# A nanobody against bacterial V-type ATP synthase subunit F

The target is subunit F of a bacterial V-type ATP synthase: MKIAIIGEKDAILGFSALGIETYPVTDAKEAGERLKNLTQNRDYATIYLTESLSSQIKELITELSDFSNIVVIPGRGESLGLARERLKKISEKALGTDVLSNEE

The starting nanobody, numbered sequentially along its chain: QVQLVESGGGSVQAGGSLRLSCAASGRISDLKEVAWFRQAPGKERENVAVIRIRKGSTYYAESVKGRFTISRDNAKNTVYLQMNSLKPEDTAVYYCAATRFDYVFPDREEYYDYWGQGTQVTVSS

The two are predicted to dock like this:
Amino acid sequence: MKIAIIGEKDAILGFSALGIETYPVTDAKEAGERLKNLTQNRDYATIYLTESLSSQIKELITELSDFSNIVVIPGRGESLGLARERLKKISEKALGTDVLSNEE
Amino acid sequence: QVQLVESGGGSVQAGGSLRLSCAASGRISDLKEVAWFRQAPGKERENVAVIRIRKGSTYYAESVKGRFTISRDNAKNTVYLQMNSLKPEDTAVYYCAATRFDYVFPDREEYYDYWGQGTQVTVSS
Repeated sequence: MKIAIIGEKDAILGFSALGIETYPVTDAKEAGERLKNLTQNRDYATIYLTESLSSQIKELITELSDFSNIVVIPGRGESLGLARERLKKISEKALGTDVLSNEE
Repeated sequence: QVQLVESGGGSVQAGGSLRLSCAASGRISDLKEVAWFRQAPGKERENVAVIRIRKGSTYYAESVKGRFTISRDNAKNTVYLQMNSLKPEDTAVYYCAATRFDYVFPDREEYYDYWGQGTQVTVSS
């Protein structure tokens, strides 16, 4: 199964080197449309969405979370860098898992 | 709208145990993560444990790992924190918090929309 990330171009293109499909979007409407399309395609173990876009489509995320594993990721700054390192470790270890470093 | 009520706090000697409960009212079916935070006098509030409601996966702060266990009872809309081998440095007000979203870093207090009023835990040496 695959991993996707939806977000602002500058925030997410660095994830493509990790084997994560990147879907740059320009606004919340486009993010919602992409999220709907990806959730209909059951090939994704996890769909990541940047924090700023997620805050604008909370009701849609709630509706689609029954069908897909949707996880909010930081979209900028040091937190984005930490998130990138976390997903690098996840992709090297197990594909598509949404894991705290200490999770059992 | 969800309200959270903590219970089970109190005083105990070092080495003892307590079990905290966080009972949710309202629409608990929308909650994705429930966490315990604590604030000791003169310190910033810190995450203690998180449970992802759907998956059941758990996270623990390093300072409590192996001693505390977070768990849920879906039928009762309740999350528990079992605290064993308590130490004086565990003395704090413990808060239950919840969010309707899954986060990569769920230990950040700014992600939690619903908070209880807190319950005092005091561990004497």

All structures and outcomes here come from calculation, and no affinity has been measured.

## CDR3 and CDR2 against the target's strand and helices

Trial 1 makes the edit D102Y in CDR3, and predicted affinity rises sharply. Both residues lie against target V71 and share a backbone hydrogen bond with target V72, but an aromatic ring probably suits this nonpolar strand better than a carboxylate. Elsewhere, binder D30 reaches target T62, and binder V50 and R52 reach target L100. Y102 is carried forward.

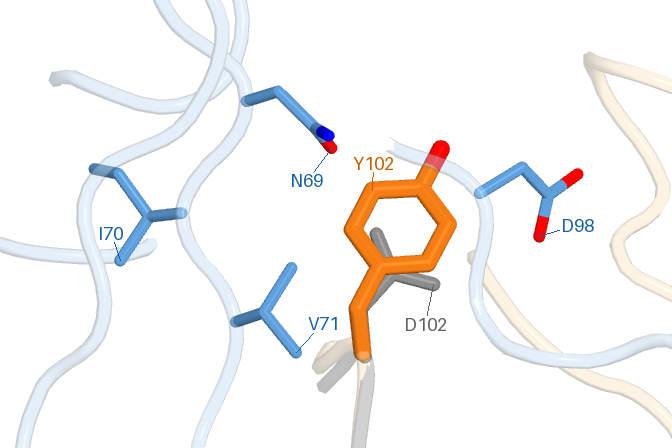
D102Y beside target N69, I70, V71 and D98, with the old side chain gray, the new one orange and target residues blue. The close-ups each come from a single predicted structure, whose polar contacts are dashed; the text goes by what most predictions agree on, which may be fewer bonds.

Trial 2 tests F101E, which the calculation strongly disfavors. The phenylalanine rests on K58 and I61 of a target helix, whereas the variant cannot be placed reliably. The likely problem is putting a charge where nonpolar packing is needed, even with a lysine nearby.

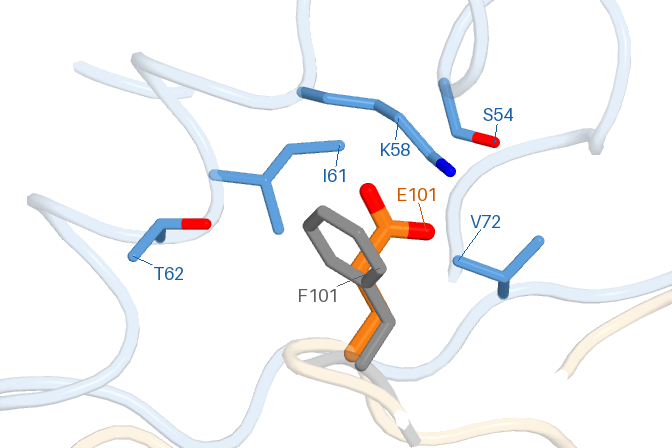
F101E with target S54, K58, I61, T62 and V72.

In trial 3, R52V in CDR2, predicted affinity falls. Valine keeps the contact with target L100 but gives up arginine's salt bridge to target D98. Binder R54 also loses its salt bridge to target D66, and binder V104 its contacts with target R86 and V99. Which loss matters, if any, is unclear.

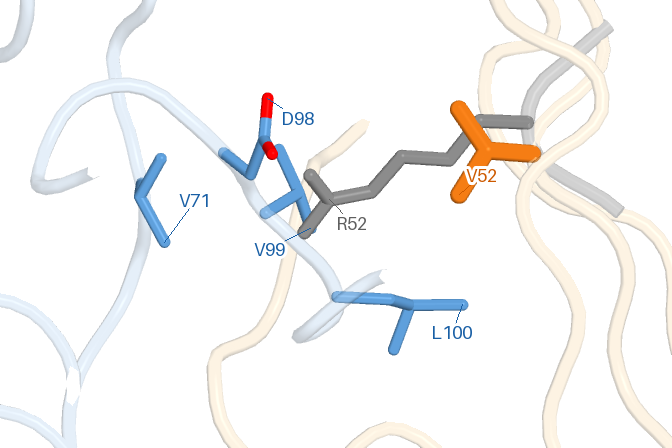
R52V with target V71, D98, V99 and L100.

Trial 4 tests F101L, and the calculation favors it. Leucine holds on to target K58 and I61 and adds V72, suggesting that a branched side chain fits between helix and strand better than a flat ring. Binder D113 gains a salt bridge to target K58, though contacts with target V99 and L100 thin out. L101 joins Y102 in the best design so far.

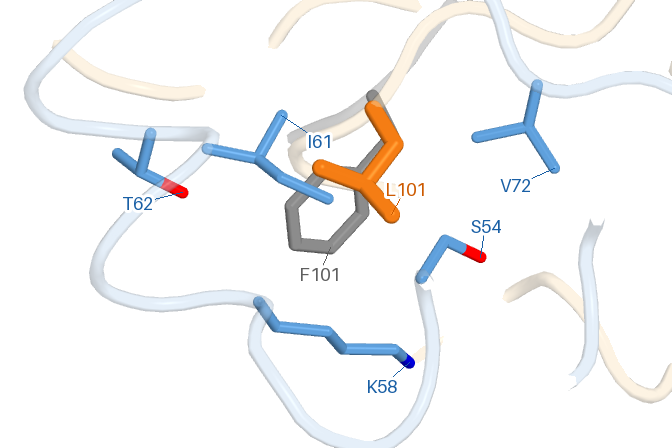
F101L among target S54, K58, I61, T62 and V72.

## CDR3 from position 100 to position 108

With R100A in trial 5, predicted affinity is essentially unchanged. Arginine's salt bridge to target E59 disappears, and alanine only grazes target T62. Binder R52 and S57 also let go of target D98. These polar links seem to contribute little, perhaps because water competes for them. R100 stays.

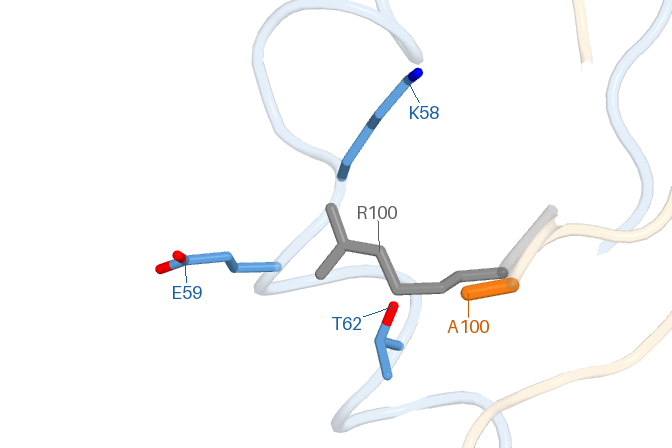
R100A near target K58, E59 and T62.

Trial 6 makes the edit F105Y, and predicted affinity falls steeply. Phenylalanine sits among target P74, L82, A83 and R86. Tyrosine hydrogen-bonds to the backbone of target L82 and A83 but no longer packs against R86. The hydroxyl may shift the ring in a snug pocket, at a cost the new bonds do not repay.

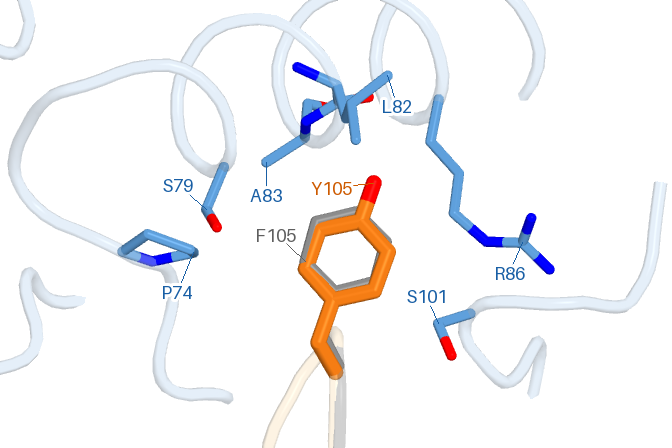
F105Y with target P74, S79, L82, A83, R86 and S101.

Y103N, in trial 7, is heavily disfavored by the calculation. Asparagine still touches target V72, but a small amide presumably covers it less well than a ring. The effect spreads: binder V104 leaves target Y48, binder D30 leaves target T62, and binder K55 loses its hydrogen bond to target N69.

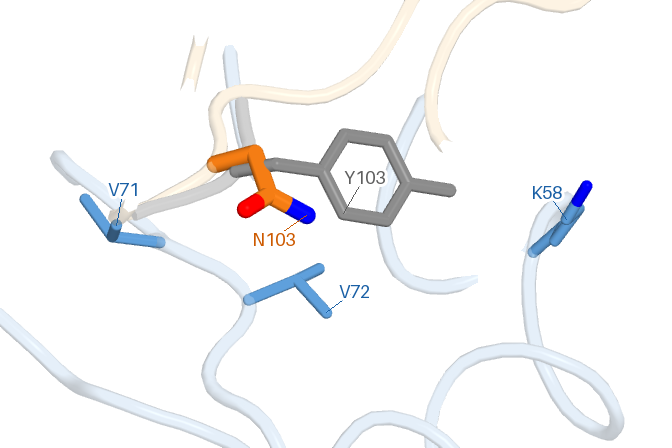
Y103N beside target K58, V71 and V72.

Trial 8 tests Y102P, and predicted affinity drops a long way. The backbone hydrogen bond to target V72 survives, but the packing against V71 goes, along with binder contacts to target T62, N69 and L100. Backbone pairing alone appears insufficient, and proline may also strain the loop.

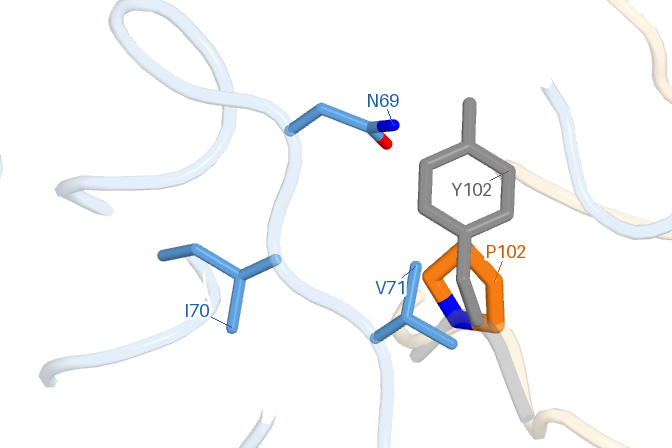
Y102P beside target N69, I70 and V71.

For R108P in trial 9, the fall in predicted affinity is large. Arginine donates a hydrogen bond to target S79, while the proline variant has no dependable binding geometry. The lost bond cannot be separated from proline's possible distortion of CDR3.

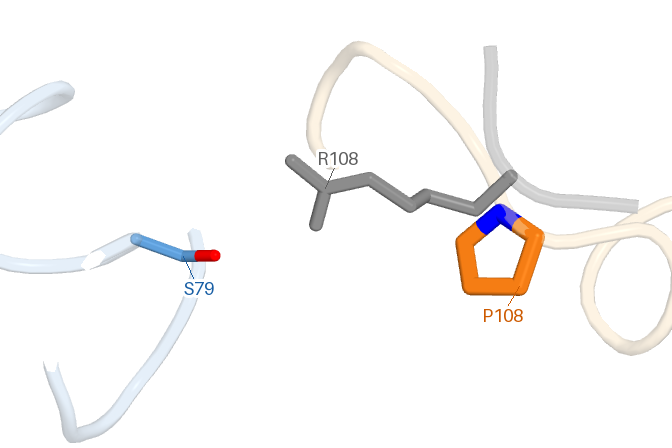
R108P near target S79, with the variant overlaid on the earlier design's pose.

## Contacts from CDR1 and CDR2

Trial 10 makes the edit D30H in CDR1, and predicted affinity holds about level. Histidine leans on target T62 as aspartate does, so this contact apparently needs no negative charge. Binder S57 and K65 slip off target L100 and N102 without evident cost. D30 is retained.

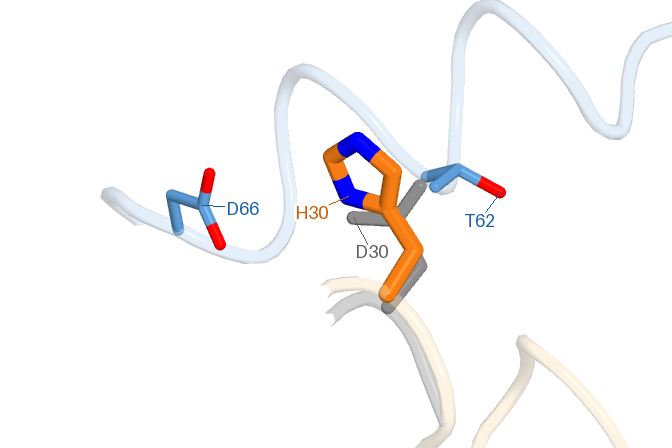
D30H near target T62 and D66.

Trial 11 tests Y59R in CDR2, which the calculation neither favors nor disfavors. Both side chains lie against target L100 and N102, arginine presumably using its long aliphatic stem. Its charge comes close to target R86, and binder hydrogen bonds to target N69 and N102 vanish, yet the net effect is negligible. Y59 remains.

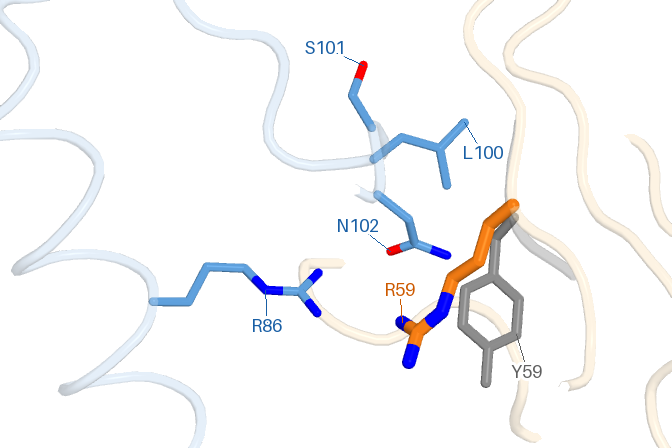
Y59R with target R86, L100, S101 and N102.

R52A, in trial 12, leaves predicted affinity much where it was, and the edit is not kept. Alanine makes no lasting contact, giving up both the salt bridge to target D98 and the packing on target L100. That bridge therefore looks dispensable here. Valine's earlier penalty may reflect its branched shape, or the fact that the binder then carried F101.

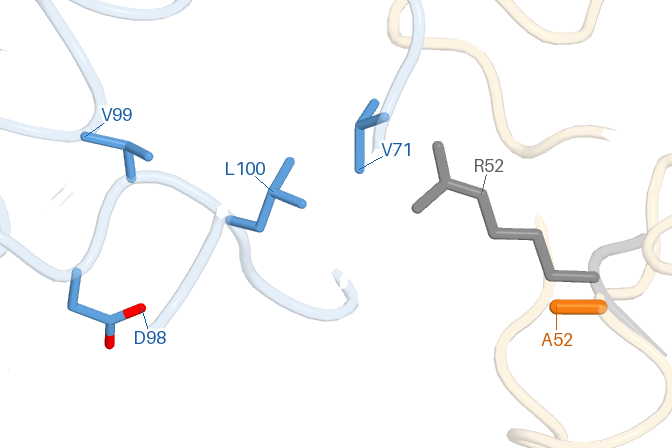
R52A with target V71, D98, V99 and L100.

## CDR3 along the strand and its flanking helices

Trial 13 makes the edit Y103F, and predicted affinity falls. Either ring packs against target V72, and no other contact changes. The tyrosine hydroxyl seems to help, but the contacts do not show how.

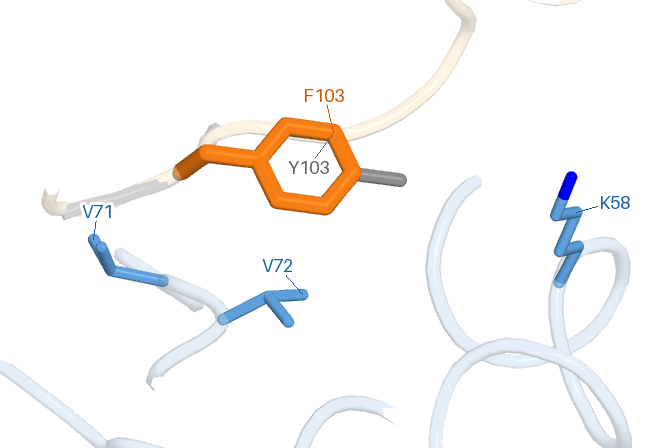
Y103F beside target K58, V71 and V72.

Y102F, in trial 14, is disfavored by the calculation. Phenylalanine preserves the packing on target V71 and the backbone bond to V72. Binder R108 gains a salt bridge to target E51, while binder K55 loses its hydrogen bond to target N69. The hydroxyl might help organize that polar neighborhood, although no direct bond from it is seen.

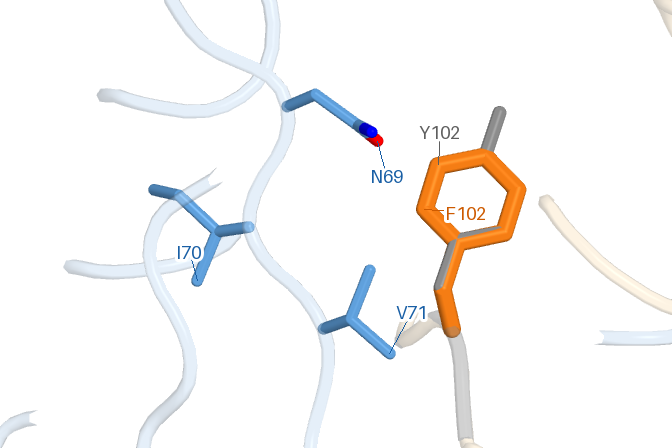
Y102F beside target N69, I70 and V71.

Trial 15 tests Y111P, and predicted affinity falls sharply. Tyrosine both packs against target E51 and hydrogen-bonds to it; with proline, the complex has no trustworthy arrangement. Losing those interactions could be responsible, as could constraining the loop's backbone.

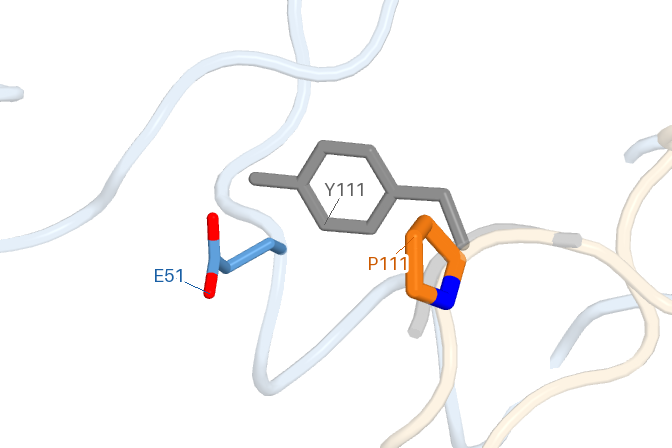
Y111P near target E51, with the variant overlaid on the earlier design's pose.

In trial 16 the edit is Y103K, and the calculation strongly disfavors it. Tyrosine covers target V72, whereas the lysine variant yields no reliable placement. A flexible, charged side chain is probably a poor cover for valine, especially near target K58. Together with asparagine and phenylalanine, this suggests that both ring and hydroxyl count.

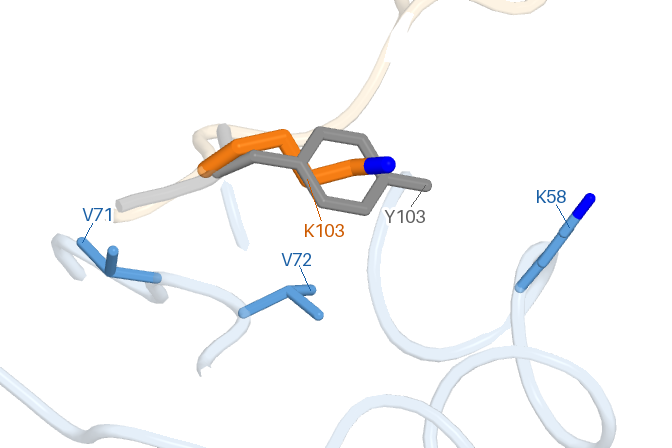
Y103K beside target K58, V71 and V72.

Trial 17 makes the edit V104M, and predicted affinity rises. Methionine keeps valine's packing on target Y48 and I73 and its backbone bond to V72. It also reaches A83, R86 and L87 on a target helix, and its backbone hydrogen-bonds to R86. The longer, flexible side chain seems to fill hydrophobic space that valine leaves open. M104 enters the best design so far.

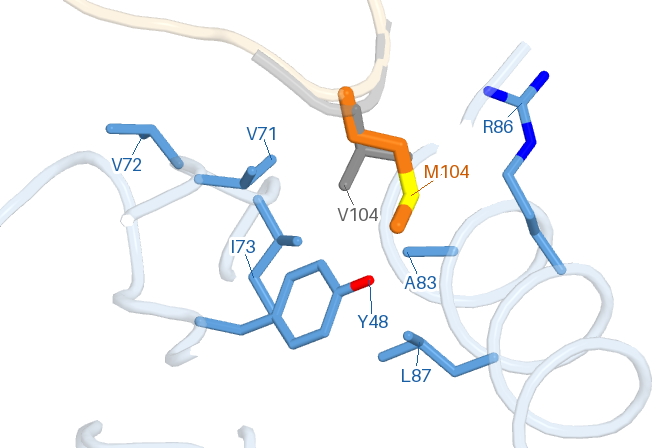
V104M among target Y48, V71, V72, I73, A83, R86 and L87.

Trial 18 tests L101F, and predicted affinity falls. The restored phenylalanine touches target K58 and I61 but loses leucine's contact with V72. This mirrors trial 4, so the preference for leucine holds with M104 present, and L101 stays.

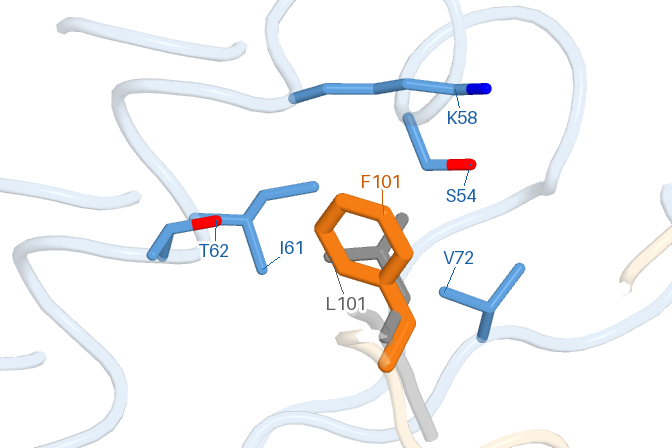
L101F among target S54, K58, I61, T62 and V72.

## What this target wants from a binder

The best design overall combines F101L, D102Y and V104M. Its predicted affinity is far above that of the starting nanobody, and its interface is modelled with confidence.

Its sequence is: QVQLVESGGGSVQAGGSLRLSCAASGRISDLKEVAWFRQAPGKERENVAVIRIRKGSTYYAESVKGRFTISRDNAKNTVYLQMNSLKPEDTAVYYCAATRLYYMFPDREEYYDYWGQGTQVTVSS

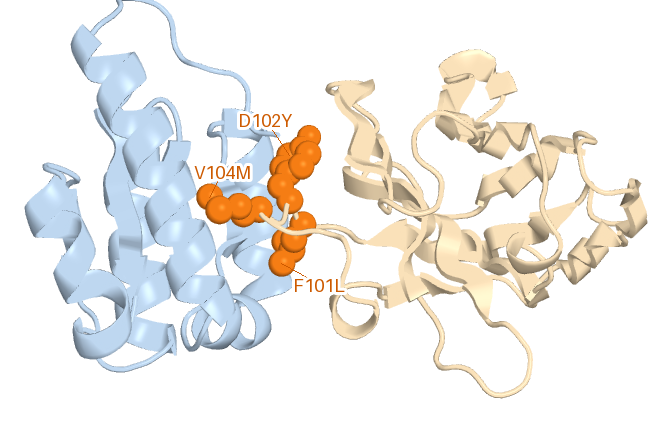
The whole final complex, with the target pale blue, the binder pale orange and side chains that differ from the start as orange spheres.

The predictions favor a CDR3 that pairs its backbone with target V72 through binder positions 102 and 104, surrounded by well-fitted, uncharged side chains. Leucine suits binder position 101, against target K58, I61 and V72. Tyrosine is preferred at binder positions 102 and 103, over target V71 and V72, even to phenylalanine. Methionine at binder position 104 spans from target Y48 and I73 to the helix bearing A83, R86 and L87. Binder position 105 favors phenylalanine against target P74, L82, A83 and R86.

Binder R108 and Y111, which both engage target E51 in the final model, are worth keeping, although only proline was tried in their place. Binder positions 30, 59 and 100 each tolerate the substitution tested, and position 52 accepts alanine, so the salt bridges to target E59 and D98 appear optional.

The calculations argue against the charged residues tried at binder positions 101 to 103, asparagine at 103, a hydroxyl on the ring at 105, valine at 52, and proline at 102, 108 or 111.